User: The target is a ricin B lectin domain-containing protein from Actinomycetes.

Target sequence: MRRVFGSRVSRRVAALTVAAAWLGAAQTVSASATAEAYQTTITHSQSGKCLDGSLSQGVRLVSCDSGAYQQWIVSVSSAATIKHVQSGKCLDGSASQGIRLITCDGGTYQQWNTNLPGYVVKHVQSGKCLDGSVSQGVRLITCSGANYQAWYL

Starting minibinder sequence: MSKVEQLVQAIEEVNAEEGNRPFSPEEREEVRKAVRDIRAEIATLSSEETMFIYAANFVSRLFIKLKKPISDEGAERIALRFVEVHLQ

Predicted starting complex, target first:
Amino acid sequence: MRRVFGSRVSRRVAALTVAAAWLGAAQTVSASATAEAYQTTITHSQSGKCLDGSLSQGVRLVSCDSGAYQQWIVSVSSAATIKHVQSGKCLDGSASQGIRLITCDGGTYQQWNTNLPGYVVKHVQSGKCLDGSVSQGVRLITCSGANYQAWYL
Amino acid sequence: MSKVEQLVQAIEEVNAEEGNRPFSPEEREEVRKAVRDIRAEIATLSSEETMFIYAANFVSRLFIKLKKPISDEGAERIALRFVEVHLQ
């Protein structure tokens, strides 16, 4: 498989260049300090499966189905929340409890750096990465740069 | 040519450049649906940066669904077309 992992930072730079070209020389291109949120599925690069939230079953890696349980509100930021649309709860990481959906509280356990090379989703509090395994599910694991830790948001 | 068809054609061009077989009629219809979905979401966004990021990531996910490889550069070229067409 031919794959070049670009960072979401590279896409941000490309977007700013596009905006400048189309708005002309007299307009300011805003490099927003506050990243705009958008709704998306979150696809695990290696498996092609989707992050799925269930109040009864937790956060899982399952076949993509376009359903509301696989819709998330995200942004590209050093400290983004990742909010589950159906439940209104937030992706939460804990070294002892792993990945969960918890009432959104704005704390560092629910903050994720989504603005790093390699499509990683890095947990701010622990410095670990969101990891997907077909056999082991969704976990918080030491960042390795492997495709098991690459996510399309 | 409609904006939707221009974007479908842009995706077909990148698909060929990546060395992939042409889309079947069924795959092409899936691509057309994806084009409409991307355009609808972009219309709700205010930042051209966010529009580009959203479209590029959607295209990457689309190619995973179609079981066809695409480079990040290829997905980004398609995303640029979405933003350009939106601003016309």

Reply: Every structure and binding outcome here is predicted from modeled complexes, not measured.

User: The first mutant changes binder aspartate 72 to isoleucine in helix 4. The aspartate forms a salt bridge with target Arg11 and hydrogen bonds with Tyr119 and the Gly6 backbone. Does this hurt or help binding?

Reply: It is predicted to hurt. Ile72 still rests against Tyr119, but the binder shifts and those polar links disappear, which probably explains the loss. The starting design remains the parent sequence.

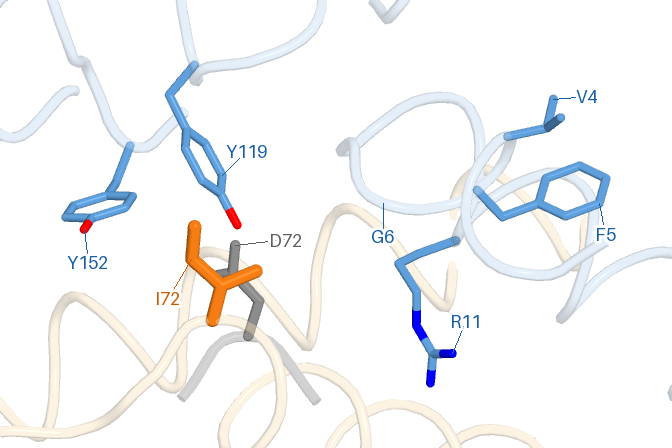
Aspartate 72 to isoleucine near target Gly6, Arg11 and Tyr119, with the old side chain gray, the new one orange and target residues blue. These views use one predicted model apiece and draw its polar contacts as dashes; a bond that most other predictions lack is treated as absent in the text.

User: Take phenylalanine 52 to aspartate, tyrosine 54 to arginine and leucine 87 to alanine. On the target, Phe52 touches Arg11, Ala14 and Ala15, Tyr54 touches Tyr38, and Leu87 touches Trp22. Does this mutant hold on as well as before?

Reply: No, it is predicted to hold on far less well, with no reliable placement on the target. Losing three packing side chains may be responsible, though their effects cannot be separated.

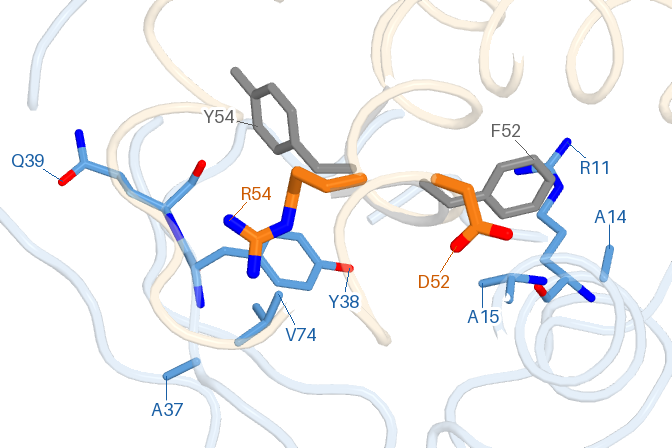
Tyrosine 54 to arginine and phenylalanine 52 to aspartate, overlaid on the parent pose near target Arg11, Ala15 and Tyr38.

User: Binder Glu49 pairs with target Arg12 and touches Ala15, Ser60 bonds to Arg11 and touches Tyr152, and Val83 meets Trp22. Is combining glutamate 49 to leucine, serine 60 to aspartate and valine 83 to leucine likely to be harmful?

Reply: Yes, it is expected to be very harmful. The modeled complex is too uncertain to reveal new contacts or implicate any one replacement.

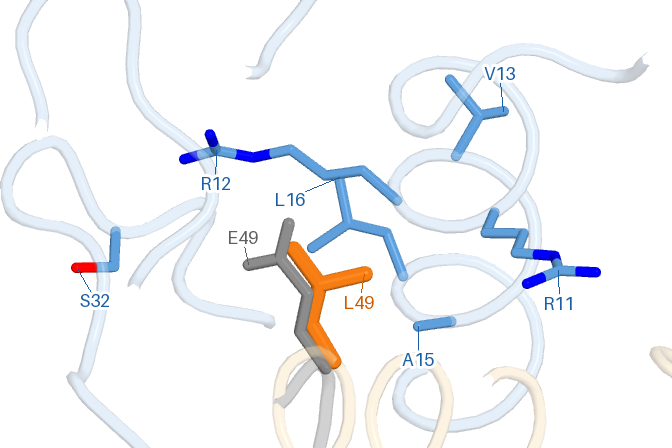
Glutamate 49 to leucine, overlaid on the parent pose near target Arg12 and Ala15.

User: Ser46, in a binder loop, hydrogen-bonds to target Glu36 through both backbone and side chain. Is binding preserved with serine 46 to alanine?

Reply: No, predicted binding is greatly reduced, and no dependable pose emerges. Alanine lacks only the hydroxyl, suggesting that its bond to Glu36 anchors this loop.

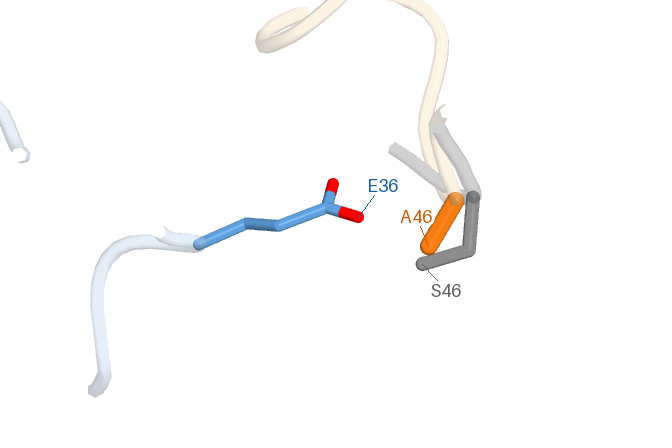
Serine 46 to alanine, overlaid on the parent pose beside target Glu36.

User: Does serine 60 to histidine hurt or help? This is the helix 3 serine that contacts target Arg11 and Tyr152.

Reply: It helps in the prediction, and this mutant becomes the parent sequence. His60 gives up the Arg11 bond and lies against target Tyr119 and Tyr152. The binder shifts, bringing its Asn57 against both tyrosines while its Glu49 leaves target Arg12. A ring probably fills this aromatic patch better than a small serine.

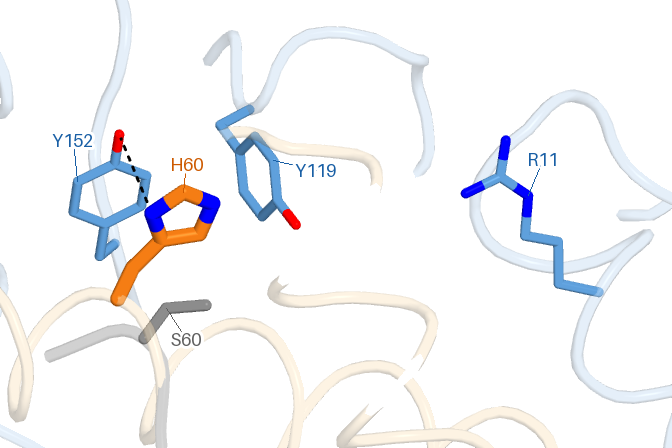
Serine 60 to histidine beside target Arg11, Tyr119 and Tyr152.

User: Neighboring Arg61 hydrogen-bonds to target Thr40 and the Leu153 backbone, and lies along Thr43 and Tyr152. With arginine 61 to asparagine, does the binder hold on as well?

Reply: No, its computed hold is much weaker. Asn61 bonds to target Thr41 and Thr43 instead, while binder Asn57 and His60 lose touch with Tyr119. The short amide apparently cannot reproduce arginine's reach and packing.

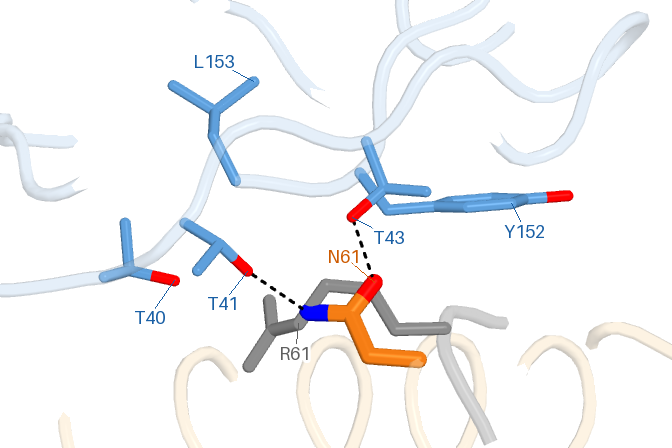
Arginine 61 to asparagine among target Thr40, Thr41, Thr43 and Tyr152.

User: Starting from those same arginine contacts, is arginine 61 to valine likely to be harmful?

Reply: Yes, the prediction is that it harms binding. Valine keeps the packing against target Thr43 and Tyr152 but makes neither hydrogen bond. That retained packing may explain why it costs less than asparagine.

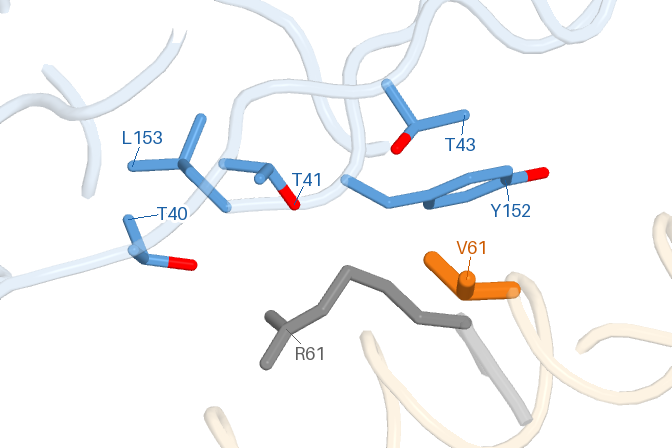
Arginine 61 to valine among target Thr40, Thr43, Tyr152 and Leu153.

User: Consider leucine 45 to arginine, serine 47 to alanine and glutamate 73 to arginine. Leu45 touches target Glu36, the Ser47 backbone bonds to it, and Glu73 in helix 4 has no consistent partner. Is binding preserved?

Reply: No, it is predicted to fall sharply, leaving no trustworthy pose. Disturbing the loop that holds Glu36 is a plausible cause, but none of these replacements is isolated.

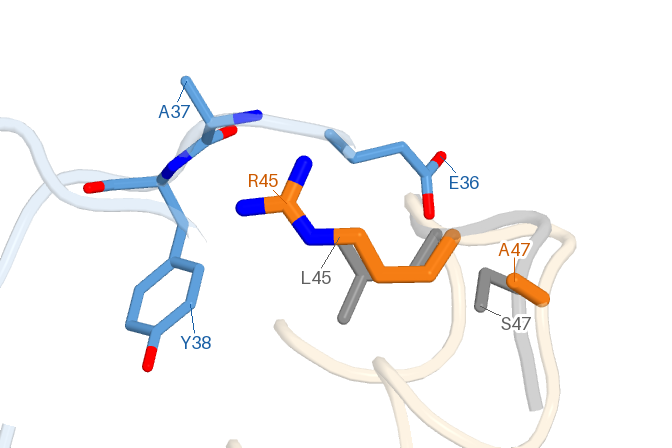
Leucine 45 to arginine and serine 47 to alanine, overlaid on the parent pose near target Glu36 and Tyr38.

User: Glu48 in binder helix 3 forms a salt bridge with target Arg2. Does glutamate 48 to methionine hurt or help?

Reply: Neither, as modeled, so the parent sequence stays. Met48 meets target Ala19 and Leu23, and binder Glu49 regains its bridge to Arg12. These gains may simply offset the lost charge pair.

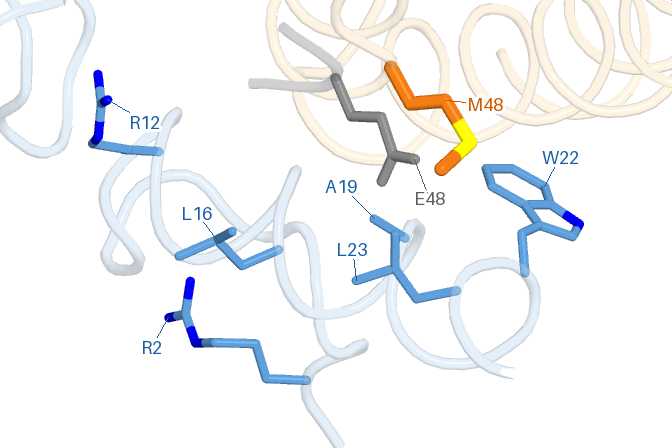
Glutamate 48 to methionine near target Arg2, Ala19 and Leu23.

User: Besides that Glu48 bridge, the parent's Glu49 grazes target Phe5 and Asn115, and its Phe52 now touches Arg8. Does it hold on as well with glutamate 48 to proline, glutamate 49 to glycine and phenylalanine 52 to aspartate?

Reply: No, a far weaker hold is predicted. None of the new residues keeps a steady target contact, although binder His60 gains a bond to Tyr119. Proline and glycine may unsettle the helix, and aspartate removes an aromatic surface, but their shares are unknown.

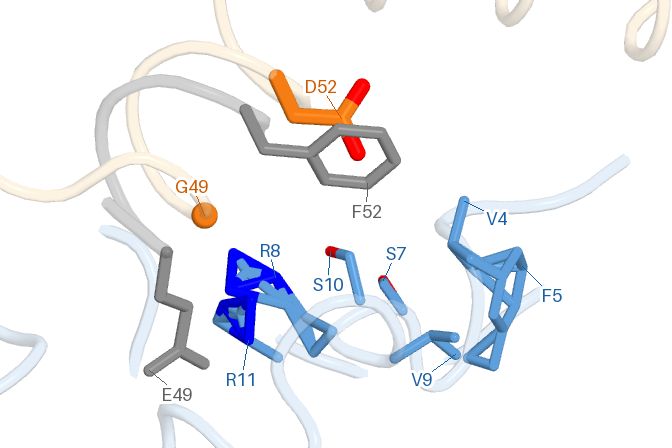
Glutamate 49 to glycine and phenylalanine 52 to aspartate near target Phe5, Arg8 and Arg11.

User: Thr50 in helix 3 sits against target Tyr38. Is threonine 50 to glutamine likely to be harmful?

Reply: Yes, the expected harm is large. Gln50 contacts target Ala35 instead, and binder Leu45 comes away from Glu36. The longer side chain seems to displace the neighboring loop.

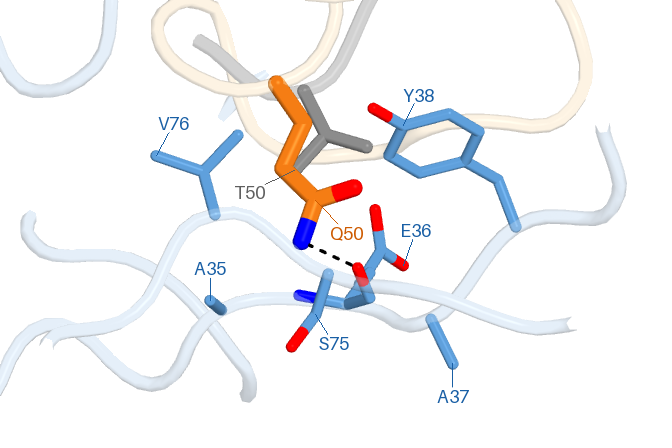
Threonine 50 to glutamine near target Ala35, Glu36 and Tyr38.

User: In that loop, Leu45 rests on target Glu36. Is binding preserved with leucine 45 to phenylalanine?

Reply: Predicted binding is preserved and improved, so Phe45 joins the parent sequence. It keeps the Glu36 contact and also reaches target Tyr38, probably because its broad ring offers more packing surface.

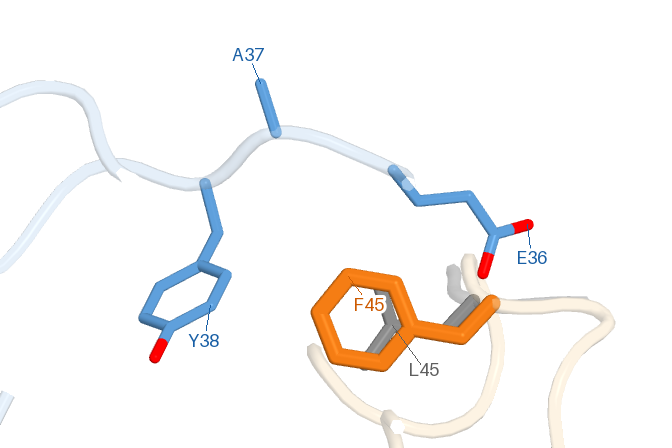
Leucine 45 to phenylalanine beside target Glu36 and Tyr38.

User: Next come glutamate 41 to glutamine, arginine 61 to lysine and glutamate 76 to leucine. Glu41 in helix 2 brushes target Tyr38, Arg61 contacts Thr40, Thr43, Tyr152 and Leu153, and Glu76 in helix 4 bonds to Tyr119. Do they hurt or help?

Reply: Together they are predicted to help, and all three enter the parent sequence. Lys61 keeps arginine's contacts and adds a bond to the target's Thr41 backbone, while Gln41 and Leu76 only skim Tyr38 and Tyr119, respectively. In the shifted pose, binder His60 bonds to Tyr119, Phe52 moves from Phe5 to Val18, and Ile53 meets Trp22. The gain may reflect this overall fit, and no single replacement can take the credit.

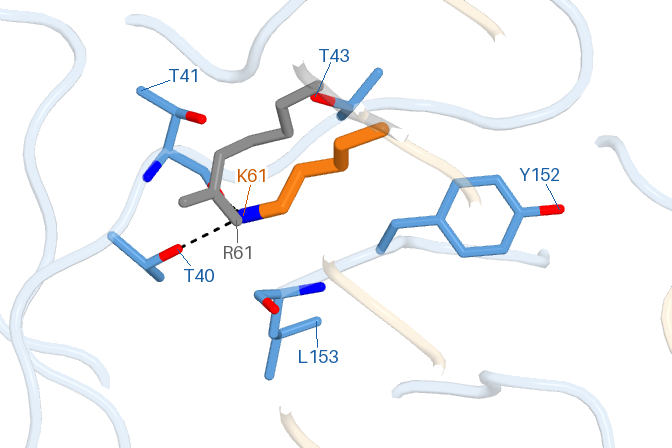
Arginine 61 to lysine among target Thr40, Thr41, Thr43, Tyr152 and Leu153.

User: Binder Glu48 now has no lasting target contact. Does the glutamate 48 to glutamine mutant hold on as well?

Reply: Yes, about as well in the model, and the parent sequence is unchanged. Gln48 touches target Arg11 without evident benefit, suggesting, as methionine does, a tolerant position.

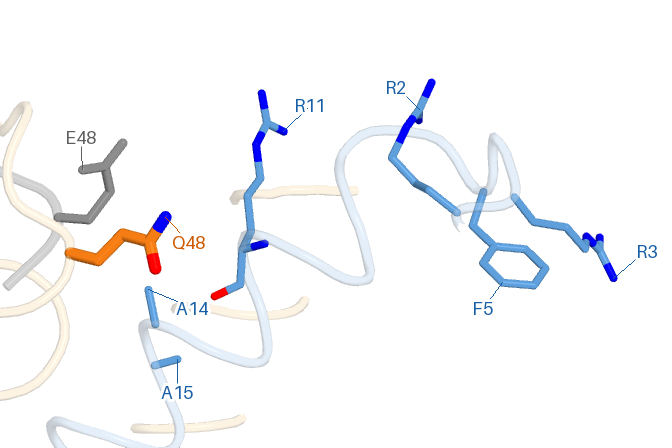
Glutamate 48 to glutamine near target Arg2 and Arg11.

User: Binder His60 lies against target Tyr119 and Tyr152 and hydrogen-bonds to the former. Is histidine 60 to serine likely to be harmful?

Reply: Yes, weaker binding is expected, so histidine stays. Serine touches only Tyr152, binder Asp72 loses its bond to Tyr119, and the contacts with target Val18 and Trp22 disappear. This supports the idea that the ring helps seat the binder.

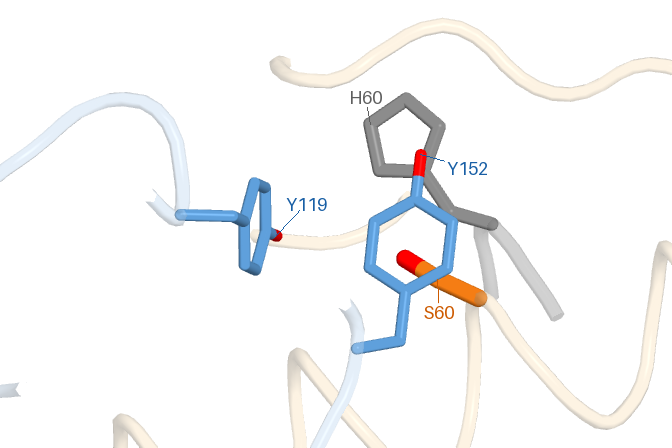
Histidine 60 to serine beside target Tyr119 and Tyr152.

User: Asn57 in helix 3 touches target Tyr119, Tyr152 and Leu153, and bonds to the Leu153 backbone. Is binding preserved with asparagine 57 to serine?

Reply: Yes, computed binding is essentially preserved, and the parent sequence keeps Asn57. Serine loses Tyr119 but retains the other contacts, including the backbone bond, which may be what matters here.

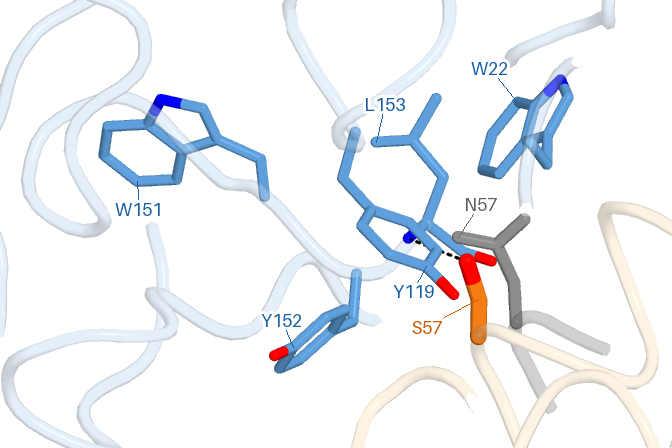
Asparagine 57 to serine near target Tyr119, Tyr152 and Leu153.

User: Which design ranks best overall?

Reply: It carries glutamate 41 to glutamine, leucine 45 to phenylalanine, serine 60 to histidine, arginine 61 to lysine and glutamate 76 to leucine. Its predicted binding is far better than the starting design's, and its interface is modeled with confidence.

Final sequence: MSKVEQLVQAIEEVNAEEGNRPFSPEEREEVRKAVRDIRAQIATFSSEETMFIYAANFVHKLFIKLKKPISDEGALRIALRFVEVHLQ

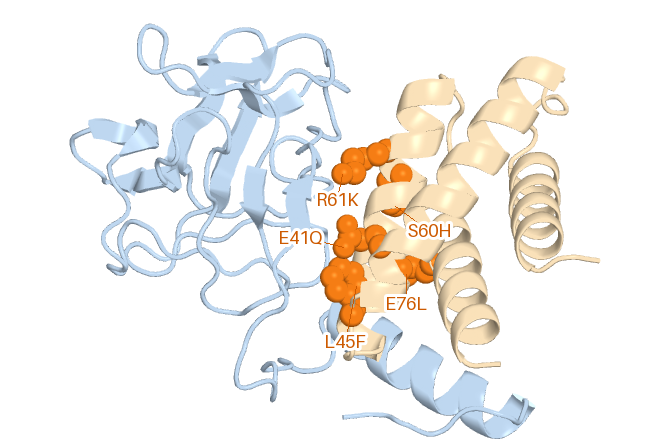
The whole final complex, with the target pale blue, the binder pale orange and side chains that differ from the start as orange spheres.

User: What does this target want from a binder?

Reply: The predictions favor two main anchors. At target Glu36 and Tyr38, they favor an aromatic ring at binder position 45, a hydrogen-bonding serine at 46 and a compact threonine at 50, with Tyr54 packing alongside.

Around target Tyr119, Tyr152 and Leu153, they favor histidine at binder position 60, a small polar residue at 57 and aspartate at 72. Position 61 does best with a long, positively charged side chain that both packs and donates hydrogen bonds. Binder Phe52, Ile53, Ile64 and Leu80 add nonpolar contacts, while position 48 tolerates methionine or glutamine.

The predictions argue against removing the hydroxyl at 46, lengthening 50 to glutamine, shortening 60 or 61, or putting isoleucine at 72. Aspartate at 52 and helix-breaking residues at 48 and 49 also look unfavorable, though that evidence comes only from combined replacements.